# Editing an antibody against a single-stranded DNA-binding protein

The target is the SSB domain of the single-stranded DNA-binding protein from Mesorhizobium japonicum.

Target sequence: VNKVILVGNLGADPEIRRLNSGEPVVNIRIATSESWRDKNSGERKEKTEWHNVVIFNEGIAKVAEQYLKKGMKVYVEGQLQTRKWQDQTGADKYTTEVVLQRFRGEL

Starting antibody Fv, with heavy and light chains each numbered sequentially: VH: QVQLVQSGAEVKKPGASVKVSCKASGYDIVGHPLNWMRQAPGQGLEWMGWILLYKGEIKYADKFQGRVTFTLDTSISTAYMELSRLRSDDTAVYYCARTDSGPESGFAYWGQGTLVTVSS VL: DVVMTQSPLSLPVTLGQPASISCRSSQSLVHSNGDTYLHWYLQKPGQSPQLLIYKVSNRYSGVPDRFSGSGSGTDFTLKISRVEAEDVGVYYCMQLSLDASTFGQGTKLEIK

Folding the sequences together gives this model.
């Protein structure tokens, strides 16, 4: 099974790119945060993780562009995909993305 | 196998623009930087810049900033370099090139070159 | 911009003799990852350049072992242990970076 569920906040407005063919690709970044109390010190701790989410479906991309804004809390379902790419020196790089299947505004 | 095949020679007048194509095969042009160079007759190689579509990154050498534009058309796996406001000293062979994959570096794959002649 | 300076610019050599080409950069070419992106190319008459040596000293696939590269920091050398007729052409060093790349002026190798 390859399924990801994220509930978190948008770090920026969605980025929309168009390939020369005209097909949109929308990227969003989602922050998820956890907090807990440290057993030893009693202090409150917090950890934030950033997730790259990519939208290929044209219908979903259009809705995201119209409604999503920086700071909004969202529910996202998708699957993991790792893309290989190269930097200018020729070094191989890998970026793990969540390919969006489903989203909703604040739950 | 990686191949880069460029468009044919062009003759232009000063003030015009030229658009050179570089058709790529054997790899994914979205995820791999493509570089452009030129070489005036009897002169050395000169780097013009690079484009990496996946990261949305484009770099132009300072000398060409404002006159050159790099684009890609992923549907036909083709890169373009457009140079505007041509002058006689823009007469050169223009090349596209890329690095090999893996731990290697340096431009291992070059197009065959496109001669652009700017004359009145 | 990083300036790459080659010497000599013209190099007449007798067949079978060694040849040496110097390349100097205006600043260190050592990348933060520890690699040095200094490369050597040969452009034979009427052809596109071909990669000879990458990252200072590594021969690219198919390059004869009579070619070797060395150096560090700002000073680099390409050596040909025994020059053959097919080695005629112009040799370029180049620095490759994330920002900008620059070539040396070229060294024209000719057979005496």

Every structure and binding outcome here is a prediction, with no experimental measurement behind it.

## 1. Heavy G31E + heavy E104H

Heavy G31 hydrogen-bonds backbone to backbone with target Q86, while heavy E104 grazes target T89 and G90. Does editing both leave binding better or worse than in the starting design, our first incumbent?

Neither: predicted binding is about equal, so the incumbent stays. Heavy E31 keeps the backbone bond, forms a salt bridge with target R83 and rests on W85, while heavy H104 stays peripheral. Losses elsewhere, at target Q88 and T89, may cancel the gains.

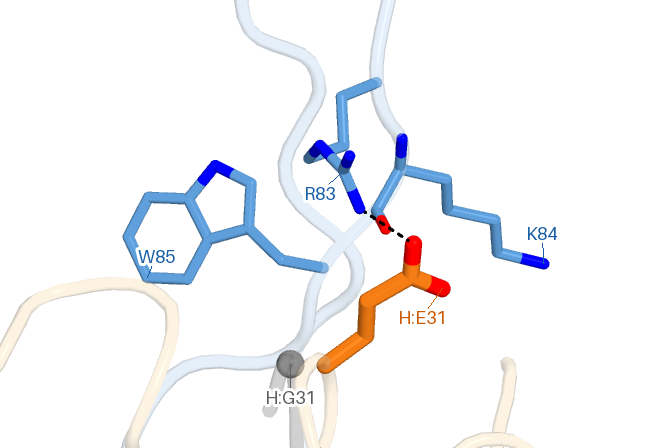
Heavy G31E beside target R83, K84 and W85, with the old residue gray, the new one orange and the target blue. Dashes in these pictures mark polar contacts in a single prediction; the text counts only contacts that most of the models share.

## 2. Heavy G102Q + light L96H

Heavy G102 skims target Q86 and G90 through D92, and light L96 sits against target Q88 and T89. What's the binding verdict?

Unfavorable: predicted binding is far weaker, with no reliable pose. Polar histidine may fit poorly where leucine sat, but either edit could be responsible.

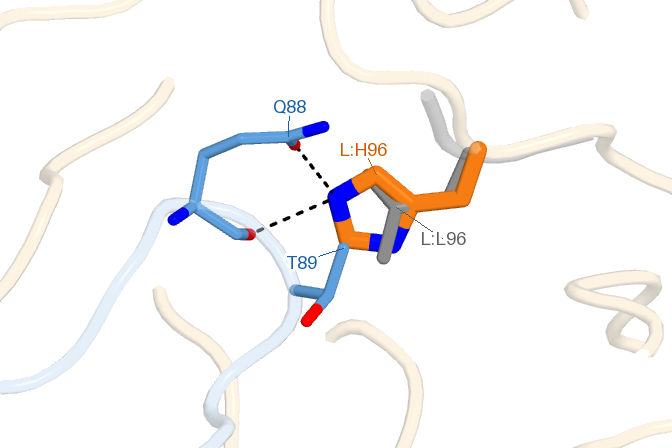
Light L96H near target Q88 and T89, with the old binder overlaid on the new pose.

## 3. Heavy Y54N + heavy T99H

Heavy Y54 lies against target R83 and W85 and hydrogen-bonds to E97 and, through backbone, R17. Heavy T99 touches target G90. Do these edits compromise binding?

Yes, severely in the prediction, and the pose becomes uncertain. Losing a well-connected aromatic ring is a plausible cause, though the bulkier histidine could also contribute.

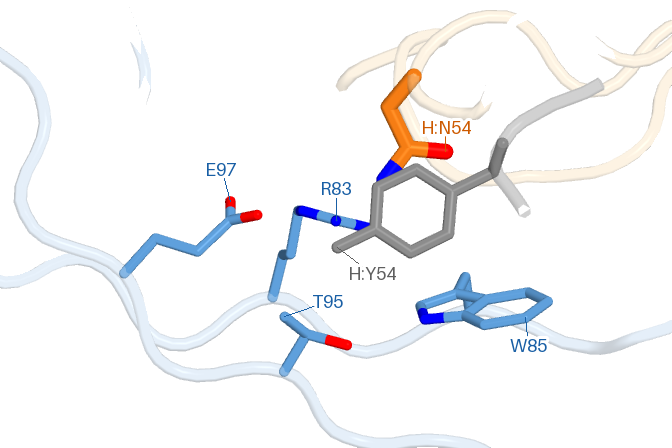
Heavy Y54N with target R83, W85, T95 and E97.

## 4. Heavy T99A

This variant shortens the threonine resting on target G90. Is binding better or worse?

Neither: the computed result is about level, and the incumbent stays. Alanine only brushes the target, and some contacts with target Q88 and T89 vanish. New ones, from heavy V30 to target R83 and heavy L53 to target R17, may compensate.

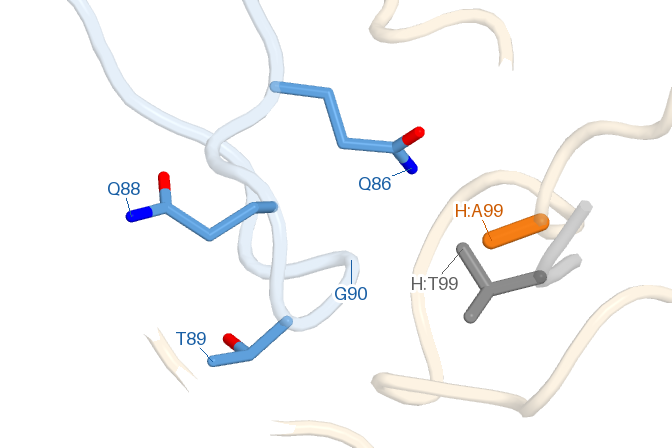
Heavy T99A with target Q86, Q88, T89 and G90.

## 5. Heavy D100H + heavy S105D

Heavy D100 hardly reaches target Q86 and G90, while heavy S105 hydrogen-bonds to the backbone of target T89. What's the verdict on this pair?

Unfavorable: much weaker binding is expected. No dependable pose emerges to explain it, though moving a negative charge within CDR-H3 may disturb that loop's fit.

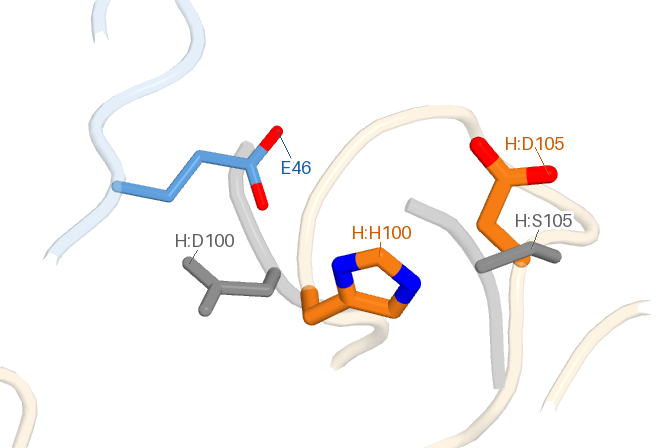
Heavy D100H + heavy S105D with target E46, the old binder overlaid on the new pose.

## 6. Heavy H32Y + heavy G102Y

Heavy H32 presses against target Q86 and hydrogen-bonds to it, whereas heavy G102 makes only glancing contact. Do tyrosines here compromise binding?

Yes, predicted binding weakens, and the antibody cannot be placed with confidence. A disrupted bond to target Q86 is one possibility, but the edits' effects cannot be separated.

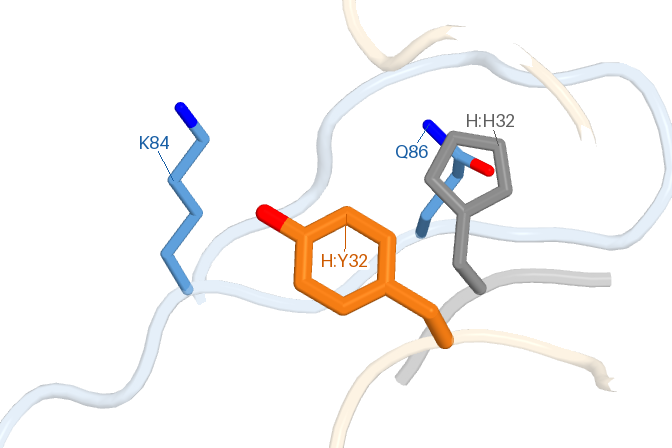
Heavy H32Y beside target K84 and Q86.

## 7. Light S97N

Light S97, in CDR-L3, just brushes target Q88. Does asparagine leave binding better or worse?

Worse, by prediction, and without a trustworthy pose. The serine's faint contact does not explain the loss.

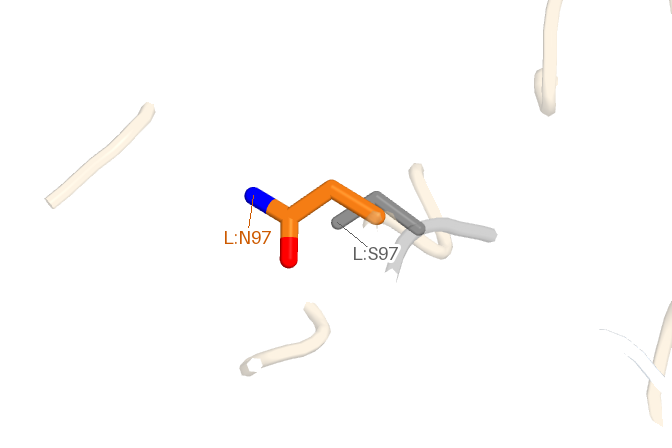
Light S97N, with no target residue close enough to draw.

## 8. Heavy G31Y

Heavy G31, in CDR-H1, offers only its backbone bond to target Q86. What's the verdict on tyrosine?

Favorable: predicted binding is stronger, and this variant becomes the incumbent. Heavy Y31 keeps the backbone bond, lies against target R83 and W85, and hydrogen-bonds to R83. Hydrogen bonds also appear from heavy T99 to target Q86 and from the heavy G102 backbone to target D92.

Variant 1 gains those bonds too, but sheds contacts with target Q88 and T89. Tyrosine probably helps by covering the arginine and tryptophan without that cost.

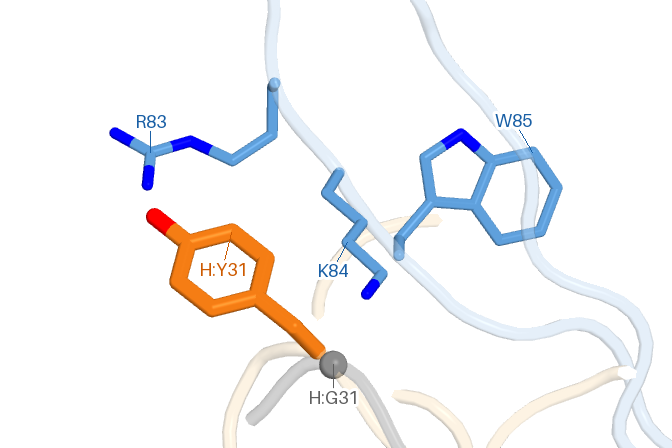
Heavy G31Y beside target R83, K84 and W85.

## 9. Heavy T99A

In the new incumbent, heavy T99 hydrogen-bonds to target Q86 as well as touching G90. Does alanine compromise binding in this setting?

Yes, modelled binding is weaker, despite new framework contacts with target N20. Alanine has no hydroxyl to offer target Q86. The same edit is neutral in variant 4, where that bond is not there to lose, which suggests that threonine's value depends on its surroundings.

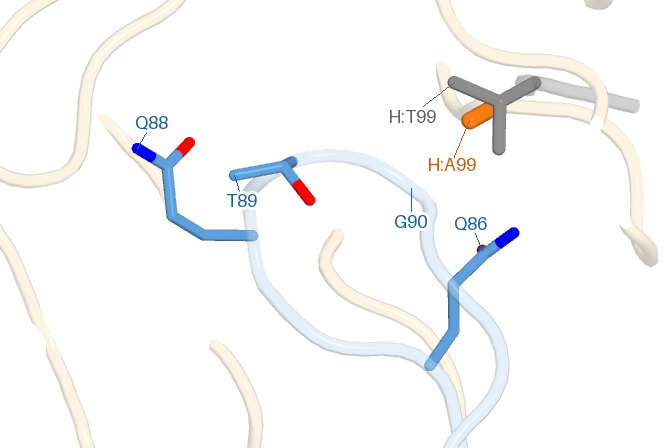
Heavy T99A with target Q86, Q88, T89 and G90.

## 10. Light Y37N

Light Y37, in CDR-L1, leans on target T89. Is binding better or worse with asparagine?

Worse, the prediction says. The shorter side chain scarcely reaches target T89, and heavy G102 loses its bond to target D92. Added heavy-chain contacts with target R17 and N20 apparently cannot make up the difference.

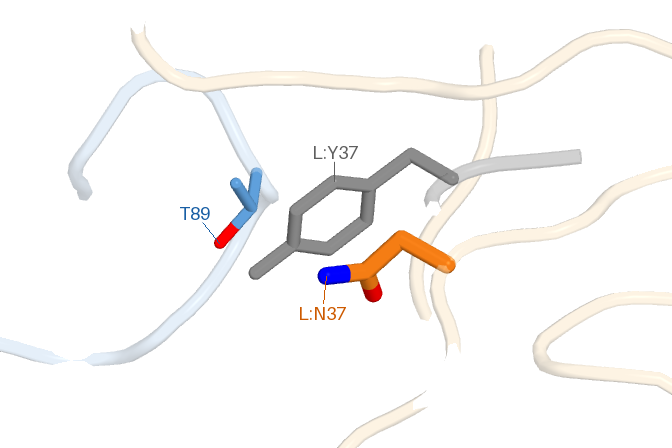
Light Y37N beside target T89.

## 11. Heavy Y31Q + heavy P33S

Heavy Y31 covers target R83 and W85, and heavy P33 fits against target Q86, D87 and Q88. What's the verdict on replacing both?

Unfavorable: computed binding falls sharply, leaving no convincing pose. Trading both rings for flexible polar residues may cost packing and loosen CDR-H1.

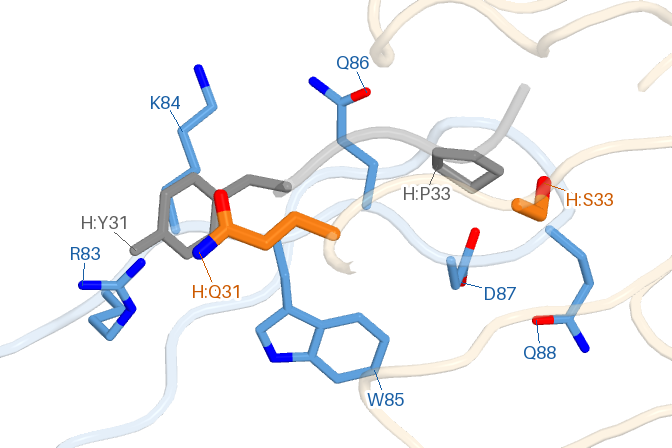
Heavy Y31Q + heavy P33S along target R83 through Q88.

## 12. Heavy K55I + heavy S105N

Heavy K55 rests on target W85, and heavy S105 bonds to the backbone of target T89. Does this pair compromise binding?

Yes, predicted binding is far weaker and the pose is unresolved. Branched isoleucine may suit the tryptophan less than lysine's flexible chain does, or asparagine may crowd the serine's site.

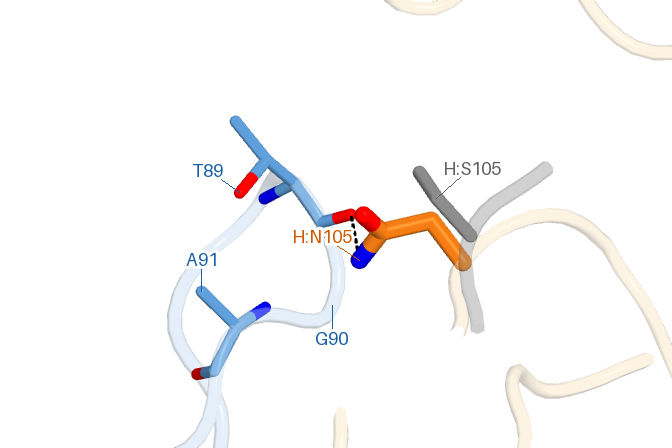
Heavy S105N near target T89, G90 and A91.

## 13. Heavy Y31F + light Y37N

Heavy Y31 hydrogen-bonds to target R83 while covering it and W85, and light Y37 touches target T89. Do these edits leave binding better or worse?

Far worse in the prediction, with no reliable pose. Light Y37N is already harmful alone, and the larger drop here hints that the hydroxyl of heavy Y31 matters too.

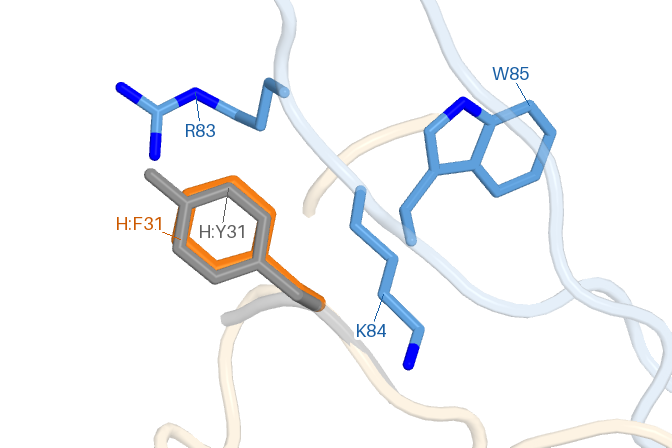
Heavy Y31F beside target R83, K84 and W85.

## 14. Heavy G56R + light D99G

Neither heavy G56, in CDR-H2, nor light D99, in CDR-L3, contacts the target consistently. What's the binding verdict?

Favorable: stronger binding is predicted, and both edits join the incumbent. Heavy R56 reaches target E15 and forms a salt bridge, though heavy N35 loses its hydrogen bond to target Q88. Light G99 makes no lasting contact. The new charge pair is the likeliest explanation, but neither edit is tested alone.

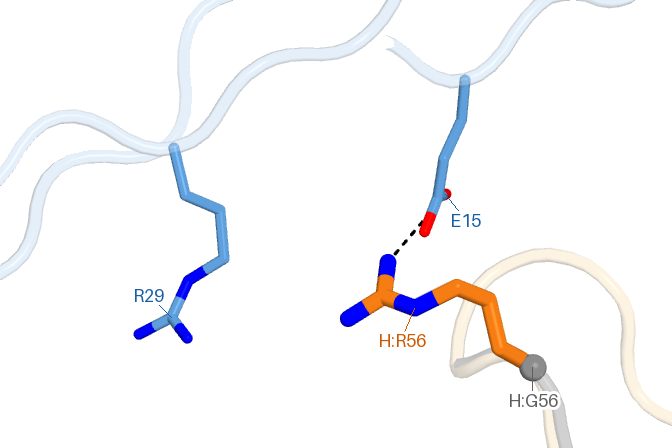
Heavy G56R with target E15 and R29, the old binder overlaid on the new pose.

## 15. Heavy W50Y + heavy G102K

Heavy W50 sits against target Q88, and the heavy G102 backbone bonds to target D92. Does changing them compromise binding?

No, predicted binding improves, and both edits are kept. Heavy Y50 still meets target Q88, while heavy K102 gives up the backbone bond and only grazes target K84. Heavy S101 now touches target Q86, and heavy E104 meets target A91 and bonds to the D92 backbone, though heavy S105 releases target T89. A resettled CDR-H3 may explain the gain, but neither edit can be credited separately.

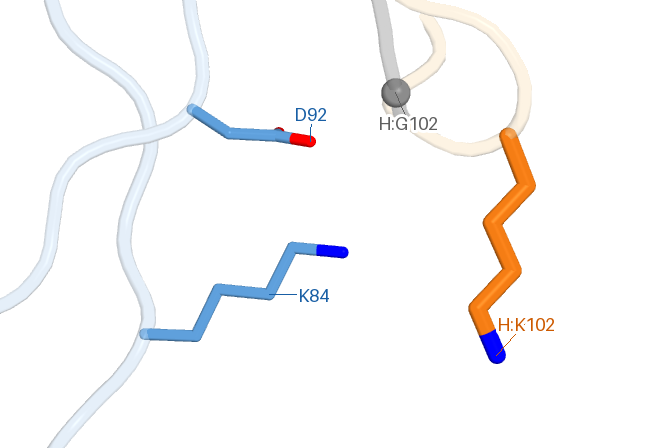
Heavy G102K with target K84 and D92.

## What this target wants

The best design carries heavy G31Y + heavy W50Y + heavy G56R + heavy G102K + light D99G. It is predicted to bind far better than the start, with moderate confidence in its modelled interface.

Final sequence: VH: QVQLVQSGAEVKKPGASVKVSCKASGYDIVYHPLNWMRQAPGQGLEWMGYILLYKREIKYADKFQGRVTFTLDTSISTAYMELSRLRSDDTAVYYCARTDSKPESGFAYWGQGTLVTVSS VL: DVVMTQSPLSLPVTLGQPASISCRSSQSLVHSNGDTYLHWYLQKPGQSPQLLIYKVSNRYSGVPDRFSGSGSGTDFTLKISRVEAEDVGVYYCMQLSLGASTFGQGTKLEIK

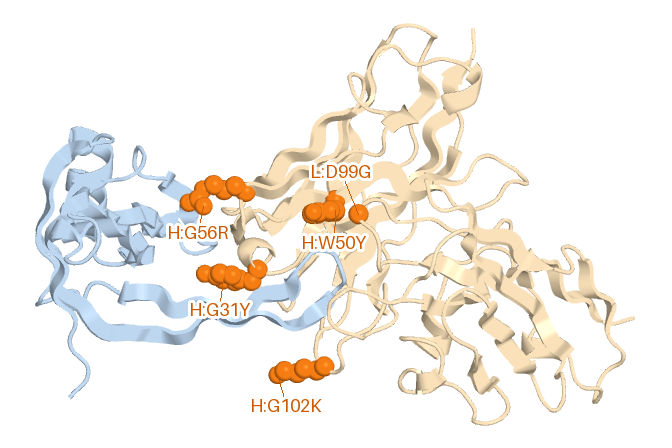
The final complex, with the target pale blue, the binder pale orange and the changed side chains as orange spheres.

The predictions favor a binder that grips the target from R83 to D92. Around target R83 and W85, they favor aromatic rings that can also hydrogen-bond: heavy Y31 and Y54, supported by heavy L52 and K55. In the final model, heavy Y54 bonds to target E97, and heavy Y31 bonds to target R17 instead of R83.

Target Q86 takes hydrogen bonds from polar heavy H32 and T99, with heavy P33 fitted alongside. Target Q88 meets an aromatic at heavy 50, and target T89 rests against the large side chains of light Y37 and L96. At the edge, a positive charge at heavy 56 appears to suit target E15.

The predictions argue against asparagine at light 37 or 97, and against trimming heavy T99 once it bonds to target Q86. Paired edits that replace heavy Y31, H32, P33, Y54, K55 or S105, or light L96, also fare poorly, although individual blame is uncertain. Each improvement includes giving a heavy-chain glycine a side chain, so the favored approach is to extend the interface while preserving the chemistry of its core.